The target was the single-stranded DNA-binding protein from Bacteria, and the binder was a nanobody; residues in both chains are numbered sequentially as shown.

Target sequence: MDLNKVMLIGRSTNTLQVKTIESTQSSVVNFTLATNRKYKNKDGNILEDAEYHRCVAYGNTAEILGKYLTKGKKIYLEGRLRTRKWQDSEGHDRFSTEIIVDNFIFLDSKVATTDEVELESGGFDFDDEIPF

Starting nanobody: EVQLQASGGGLVQPGGSLRLSCAASGITGNPNGMSWYRQAPGKQREVVATILISGFKLYQDSVEGRFTISRDMAKNTVYLQMNSLKPEDTAVYFCNAQLISDGLYQYWGQGTQVTVSS

Predicted structure:
């Protein structure tokens, strides 16, 4: 019996753009979620690093995320990992691992107006656009 | 009509305990998550604990190990057991439910005051 499950709490690093997959007429959205962690090294210093996660949502989930998930908003999400093979503009094989979002809840209580929440690493963007 | 009724606040000394309850009525289906938030005077409302539809529990760092969120599915009630209370836990506590279906629906209960003072 196999298990493929991811659970994350983090903040979106970008504004979401909902797109329509013409073949299915279903909505899709891509976004990057940042998760920060603090840890203490052997010298007792507190260090902080960020991990960036490619997230994809489809259908109704994509529409709701596109409407309500803004840059810096804190979210719990869960889903499954999916690794895709694709070719870059030079014809090289590339592999990208994404999280397909199955469920989420928002954890911020703030009114979503203008609060640019300070992300540990700042505005991270992946430098390529992975095909749907 | 969906209503969330929070209760169980009060005045306690540091190191004491309280148990908050949030009874939900009028919800069709299961919320994706239910949470306890708190708001101290002059502060923004912040999430303290969340229990997800799966039963998975999330806690703010400052309360982990001291607070326990739980639910009674038969009573549609969510609880927050607060142990080893500190003065900095003083706040109005609110329960929240999020339902995600054809849209995003959030419901808030009335606050219940928790005061930790010697």
């Amino acid at each position: 019996m196999d298990l493929n499950k991811v659970m994350l709490i983090g903040r979106s690093t970008n504004t979401l753009q909902v797109k329509t997959i013409e073949s299915t007429q279903s909505s899709v959205v891509n976004f990057t979620l940042a998760t920060n962690r603090k840890y203490k090294n052997k010298d007792g210093n507190i260090l902080e690093d960020a991990e960036y996660h490619r997230c994809v949502a489809y259908g109704n989930t994509a529409e709701i995320l596109g409407k309500y998930l803004t840059k810096g908003k804190k979210i719990y999400l869960e889903g499954r990992l999916r690794t895709r093979k694709w070719q870059d503009s030079e014809g090289h094989d590339r592999f990208s691992t994404e999280i397909i979002v199955d469920n989420f809840i928002f954890l911020d209580s703030k009114v979503a107006t203008t609060d640019e929440v300070e992300l540990e690493s700042g505005g991270f963007d992946f430098d390529d656009e992975i095909p749907f | 009509e969906v209503q969330l009724q929070a209760s169980g606040g009060g005045l306690v000394q540091p190191g004491g305990s309280l148990r908050l309850s949030c009874a939900a009525s009028g919800i069709t289906g299961n919320p994706n998550g239910m949470s306890w938030y708190r708001q101290a005077p002059g502060k923004q409302r912040e999430v303290v604990a969340t229990i997800l539809i799966s039963g998975f529990k999330l806690y703010q760092d400052s309360v982990e190990g001291r607070f326990t969120i739980s639910r009674d599915m038969a009573k549609n009630t969510v609880y927050l057991q607060m142990n080893s209370l500190k003065p900095e836990d003083t706040a109005v506590y609110f329960c929240n439910a999020q339902l995600i279906s054809d849209g995003l629906y959030q419901y808030w209960g009335q606050g219940t005051q928790v005061t930790v003072s010697s």

How each mutation affected binding was computed from scores of the modelled interface; none of the structures or effects described here was measured by experiment.

The first mutant combined G33K, I100R and L104I. In the starting design, G33 in CDR1 sat close to target I105 with hardly any contact. In CDR3, I100 rested against target F104, and L104 against target Y68 and F106. The G33K, I100R, L104I variant of this binder was predicted to bind the target far less tightly than the running best, which remained the starting design. The model could not place the mutant reliably on the target, so no new contacts can be described. Two long, positively charged side chains had replaced a glycine and a hydrophobic residue, which probably suited this largely nonpolar surface poorly, but the three mutations cannot be separated here.

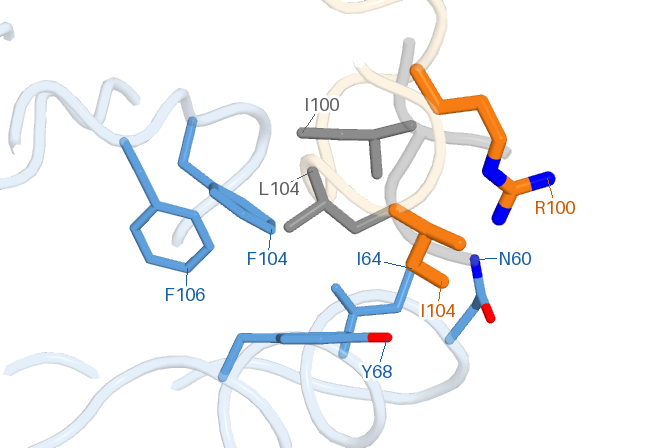
Close-up of L104I and I100R near target residues N60, I64, Y68, F104 and F106, with the old side chains in gray, the new ones in orange and the target's residues in blue, the mutant being laid onto the earlier design's pose. Here and below, any dashes link polar atoms that lie close in one sampled model; the text counts only contacts that most of the models share.

The next mutant carried F56V. F56, in CDR2, made a hydrophobic contact with target M7. The binder with F56V was predicted to be a comparable hit to the running best, which did not change. V56 still touched M7. Nearby, T50 gained a contact with target I105 and I100 one with target I64, while L58 lost its contact with target I9. The smaller side chain was still hydrophobic, which may be why so little changed overall.

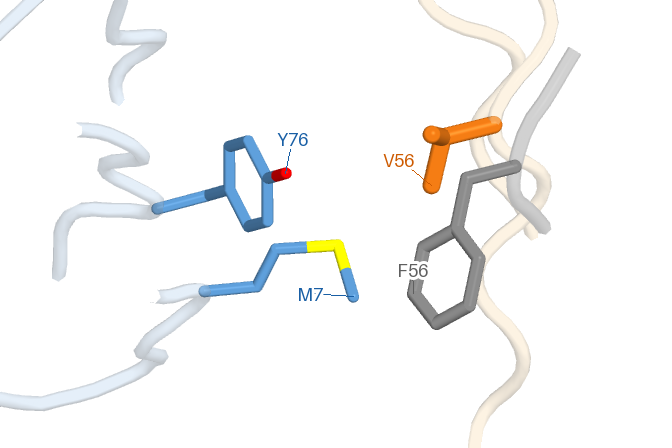
Close-up of F56V with target residues M7 and Y76.

L104I was then tested by itself. L104 lay against the aromatic rings of target Y68 and F106. Were the binder to take on L104I, the predicted result would be a loss of binding, and the starting design was kept. I104 held both of those contacts and added one with target I64, so the contacts do not explain the loss. Isoleucine is branched closer to the backbone than leucine, and that difference in shape may have mattered.

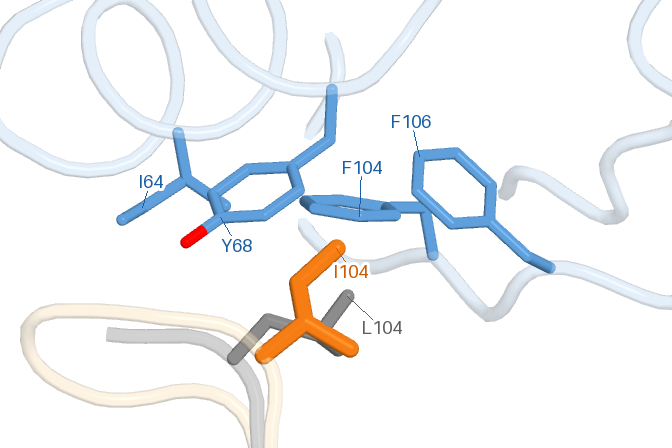
Close-up of L104I with target residues I64, Y68, F104 and F106.

Another mutant joined L58Y, Q98Y and L104I. L58, in CDR2, contacted target I9 and Y76. Q98, in CDR3, lay against target I105 and F106, and its side chain hydrogen-bonded to the backbone of F106. L104 again covered target Y68 and F106. There was reason to expect, from the computation, that the three mutations together would make binding weaker, and the running best stood. The nanobody shifted on the target. Y58 kept I9, lost Y76 and hydrogen-bonded to target K74; Y98 kept I105 and the hydrogen bond to the F106 backbone; I104 touched I64, Y68, F104 and F106. Elsewhere, S54 hydrogen-bonded to target E78, F56 reached Y76 and I100 reached I64. These gains did not translate into a better prediction. L104I had been unfavorable alone and may have contributed, but the shares of the two tyrosines remain unknown.

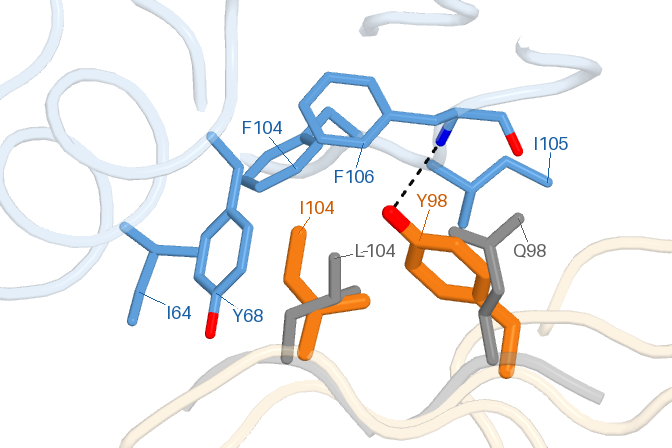
Close-up of L104I and Q98Y with target residues I64, Y68, F104, I105 and F106.

Position 58 was changed again, this time by L58W alone. As before, L58 touched target I9 and Y76. The L58W variant of this binder was predicted to bind the target about as tightly as the running best, which was retained. W58 kept the contact with I9 but not the one with Y76. The large hydrophobic surface of tryptophan may have made up for the lost contact.

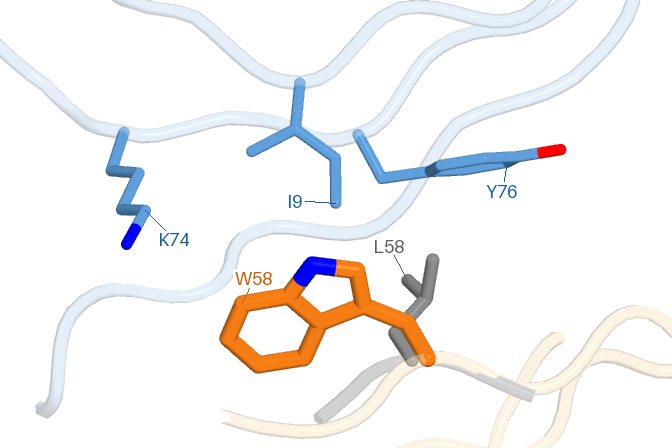
Close-up of L58W with target residues I9, K74 and Y76.

At the same position, L58R put a positive charge where the leucine had met I9 and Y76. The binder with L58R was predicted to be a comparable hit to the running best, and the starting design again stayed in place. R58 still lay against both target residues, probably through the hydrocarbon part of its side chain. Around it, the backbone of N32 hydrogen-bonded to target N103, T50 touched Y76 and L52 touched E78.

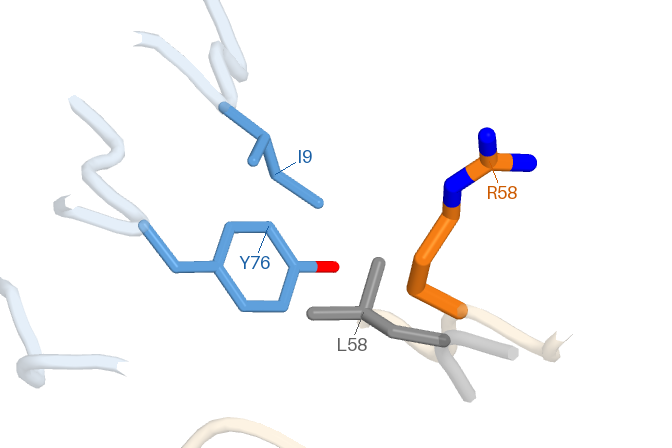
Close-up of L58R with target residues I9 and Y76.

The next mutant carried G33Q. G33 made only marginal contact with target I105. Were the binder to take on G33Q, the predicted result would be a large loss of binding, and the running best was unchanged. No trustworthy placement on the target emerged. Glycine has no side chain, so glutamine probably needed room that the closely fitted interface did not offer.

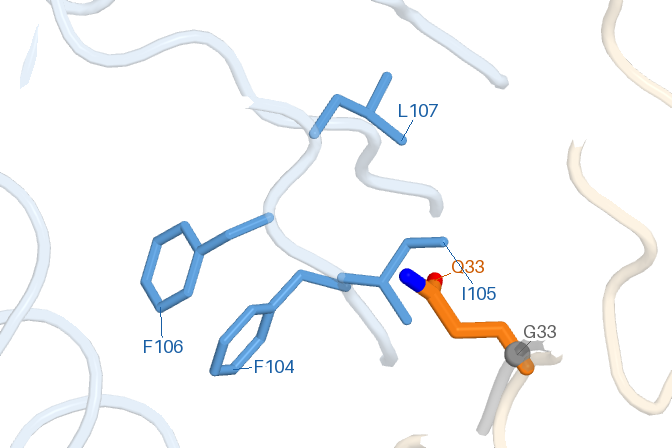
Close-up of G33Q with target residues F104, I105, F106 and L107, the mutant being laid onto the earlier design's pose.

G33L, I100K and S101F were introduced together. G33 was the glycine near I105, I100 rested against F104, and S101 used its backbone to hydrogen-bond to target N60. There was reason to expect, again from the computation, that this combination would make binding much weaker, and it was not kept. The modelled complex was too uncertain to yield contacts. A side chain at position 33, a charge at position 100 and a bulky ring at position 101 could each have disturbed the fit, and the mutant does not show which did.

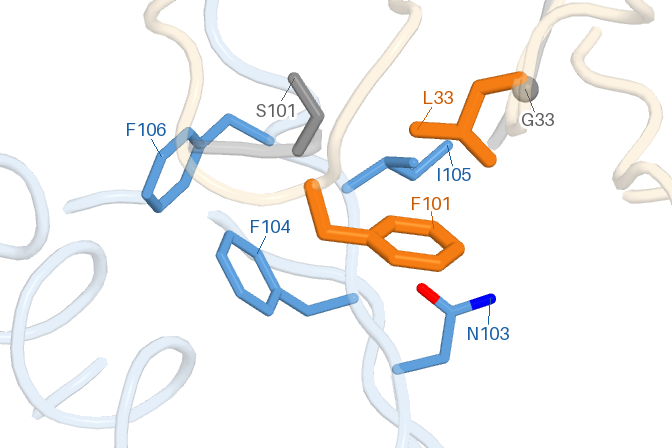
Close-up of S101F and G33L with target residues N103, F104, I105 and F106, the mutant being laid onto the earlier design's pose.

The following mutant held L52M, L58Q and D102L. L52, in CDR2, lay against target Y76 and I105; L58 met I9 and Y76; D102, in CDR3, only skirted target N60 and I64. The L52M, L58Q, D102L variant of this binder was predicted to bind the target about as tightly as the running best, so the starting design was still the reference. The pose shifted. M52 kept both contacts, Q58 kept only I9, and L102 remained at the margin. N32 touched N103, S54 hydrogen-bonded to E78 and F56 reached Y76. Methionine is flexible and hydrophobic like leucine, which may be why position 52 kept its partners.

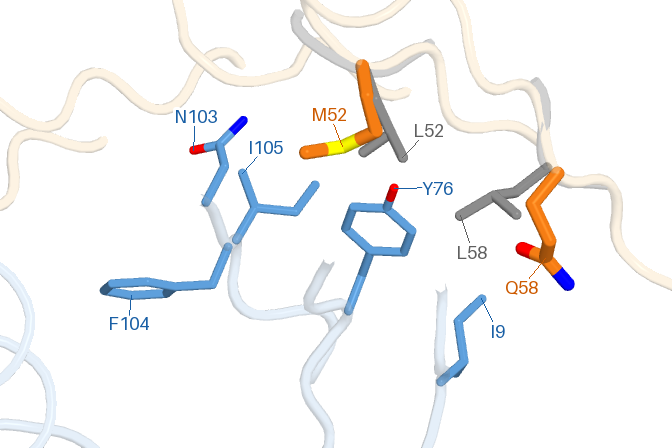
Close-up of L52M and L58Q with target residues I9, Y76, N103, F104 and I105, the old binder being laid onto the new pose.

I100L replaced one hydrophobic residue of CDR3 with another of the same size. I100 had rested against target F104. The binder with I100L was predicted to be a weaker hit than the running best, and isoleucine was kept. L100 still touched F104 and also reached I64, so the listed contacts do not account for the loss; a difference in side-chain shape is the likeliest cause.

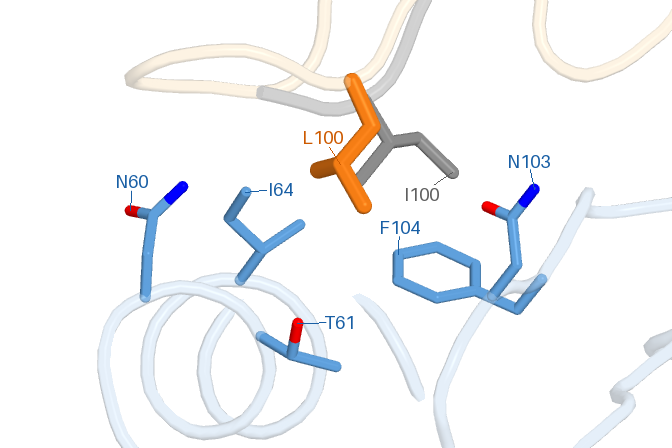
Close-up of I100L with target residues N60, I64 and F104, among others, the old binder being laid onto the new pose.

F56L returned to the position where phenylalanine met target M7. Were the binder to take on F56L, the predicted result would be an improvement in binding, and this mutant became the running best. L56 contacted Y76 instead of M7. Leucine is smaller than phenylalanine and more flexible than valine, which may have let it settle against the tyrosine ring.

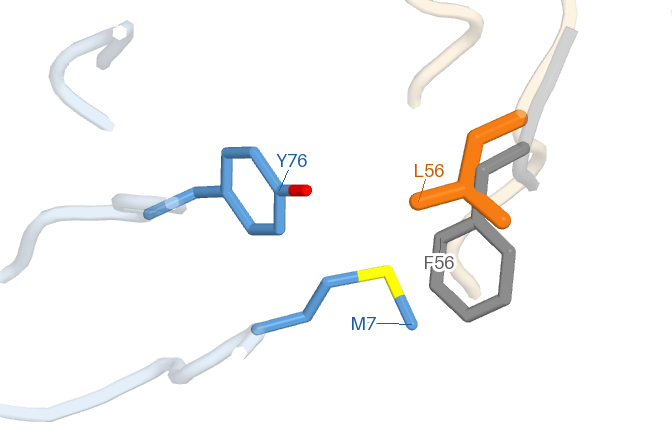
Close-up of F56L with target residues M7 and Y76.

On this new background, N32L, L58F and L104R were combined. N32, in CDR1, came only slightly into contact with target I105; L58 lay against I9 and Y76, and L104 against Y68 and F106. There was reason to expect, by prediction, that the three mutations would make binding much weaker, and the F56L design was kept. The mutant had no dependable pose. Arginine would have brought a charge to a spot where leucine met two aromatic rings, a plausible source of trouble, though the other two mutations cannot be excluded.

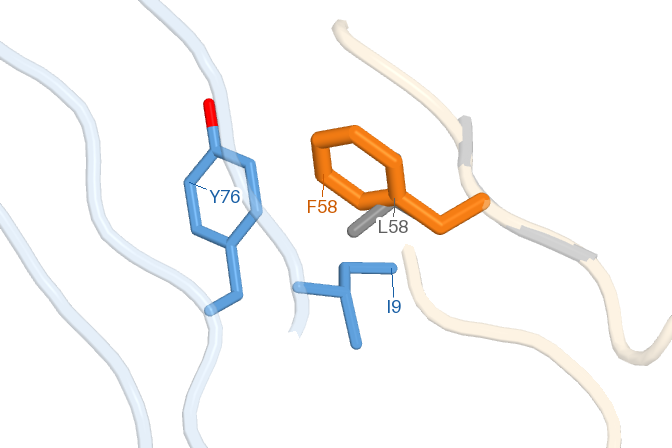
Close-up of L58F with target residues I9 and Y76, the mutant being laid onto the earlier design's pose.

Q98V removed a polar side chain from CDR3. Q98 touched I105 and F106, and its side chain hydrogen-bonded to the F106 backbone. The Q98V variant of this binder was predicted to bind the target far less tightly than the running best, which stayed the same. The model did not settle on a convincing complex. Valine's side chain cannot form hydrogen bonds, so losing that link to F106 is the likely reason.

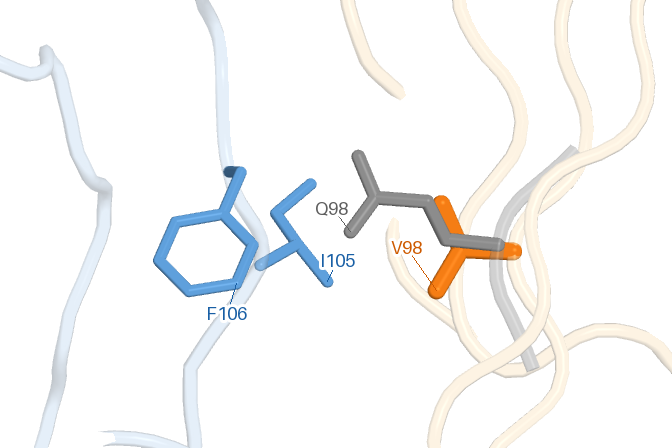
Close-up of Q98V with target residues I105 and F106, the mutant being laid onto the earlier design's pose.

The next mutant brought together L52I, G103D and Q106M. L52 lay against Y76 and I105, G103 in CDR3 only grazed target I64, and Q106 had no steady contact with the target. The binder with these three mutations was predicted to be a stronger hit than the running best, and it took that place. I52 kept both of its contacts. D103 formed a salt bridge with target K67 and hydrogen-bonded to Y68, while M106 met target V111. N32 also hydrogen-bonded to N103, and the side chain of Y37 to the backbone of D108. The opposite charges of D103 and K67 offer the clearest explanation, but the mutations were not tested apart.

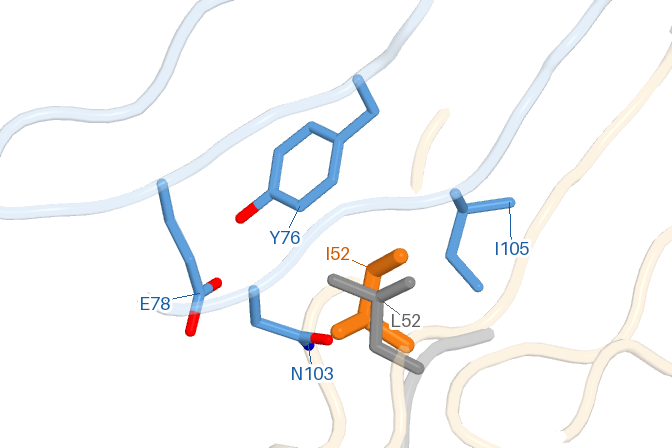
Close-up of L52I with target residues Y76, E78, N103 and I105.

G29H altered a CDR1 glycine that had no steady contact with the target. Were the binder to take on G29H, the predicted result would be no change in binding, and the running best was kept. H29 made no steady contact either. The hydrogen bond from Y37 to D108 and the contacts of R45 with S109 and of M106 with V111 were no longer seen, yet the prediction barely moved, and the contacts do not explain why.

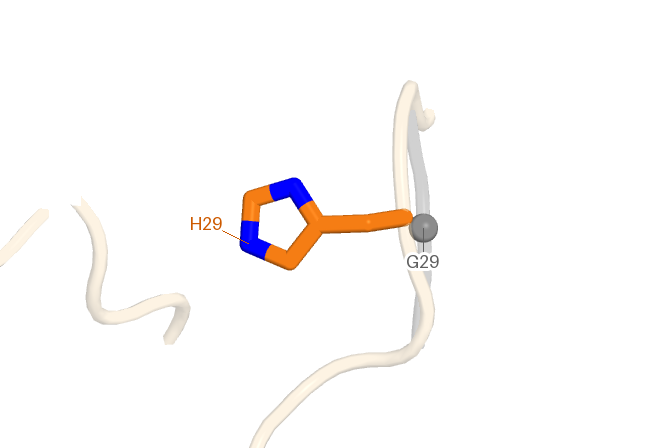
Close-up of G29H, with no target residue near enough to be drawn.

A further mutant combined G33D, D102R and L104I. G33 sat near I105, D102 at the edge of N60 and I64, and L104 against Y68 and F106. There was reason to expect, from the computed result, that the combination would make binding much weaker, and it was set aside. Once more the complex could not be modelled with confidence. Adding a charged side chain in place of G33 is a likely cause, although D102R was never examined alone.

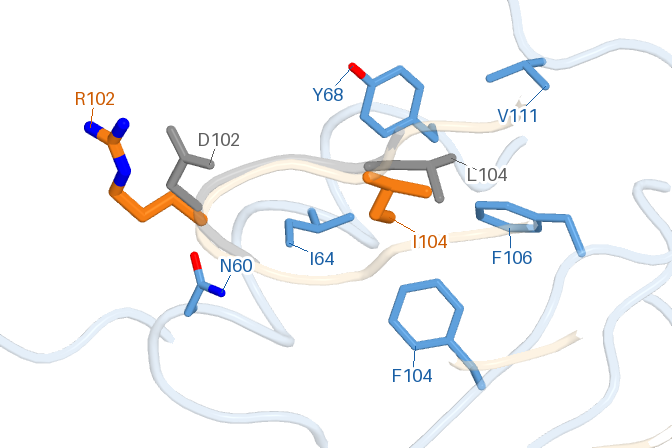
Close-up of L104I and D102R with target residues N60, I64, Y68, F104, F106 and V111, the mutant being laid onto the earlier design's pose.

The best design overall was therefore the starting nanobody with F56L, L52I, G103D and Q106M, predicted to bind far more tightly than the starting design.

Final nanobody: EVQLQASGGGLVQPGGSLRLSCAASGITGNPNGMSWYRQAPGKQREVVATIIISGLKLYQDSVEGRFTISRDMAKNTVYLQMNSLKPEDTAVYFCNAQLISDDLYMYWGQGTQVTVSS

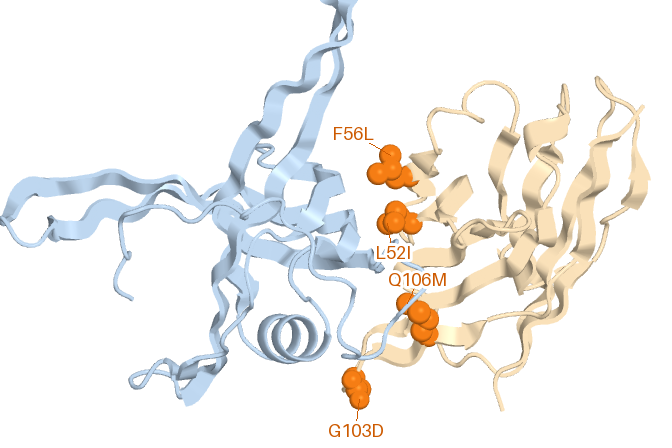
The whole final complex, with the target in pale blue, the binder in pale orange and the side chains that differ from the start as orange spheres.

Taken together, the predictions favored a binder that covers the target's hydrophobic strands and adds polar contacts at particular points. In CDR3, position 98 needed a side chain able to hydrogen-bond to the F106 backbone: glutamine did so, and valine was strongly disfavored. Positions 100 and 104 favored isoleucine against F104 and leucine against Y68 and F106, respectively; exchanging either for its isomer weakened the prediction, and charged residues there appeared only in combinations that failed. Aspartate at 103, facing K67 and Y68, and methionine at 106, facing V111, looked useful, but they arrived together with L52I.

In CDR2, leucine was favored at 56, where it met Y76, and a hydrophobic residue at 52 suited Y76 and I105. Position 58 was more forgiving, since tryptophan and arginine each performed about as well as leucine. In CDR1, the predictions favored leaving G33 alone: glutamine was strongly disfavored by itself, and lysine, leucine and aspartate occurred only in mutants that fared equally badly. N32 could hydrogen-bond to N103, and the backbone of S101 to N60. Framework residues Y37, R45, V47 and W108 lined the target's loop from L107 to S109, but none was varied, so their importance remains untested.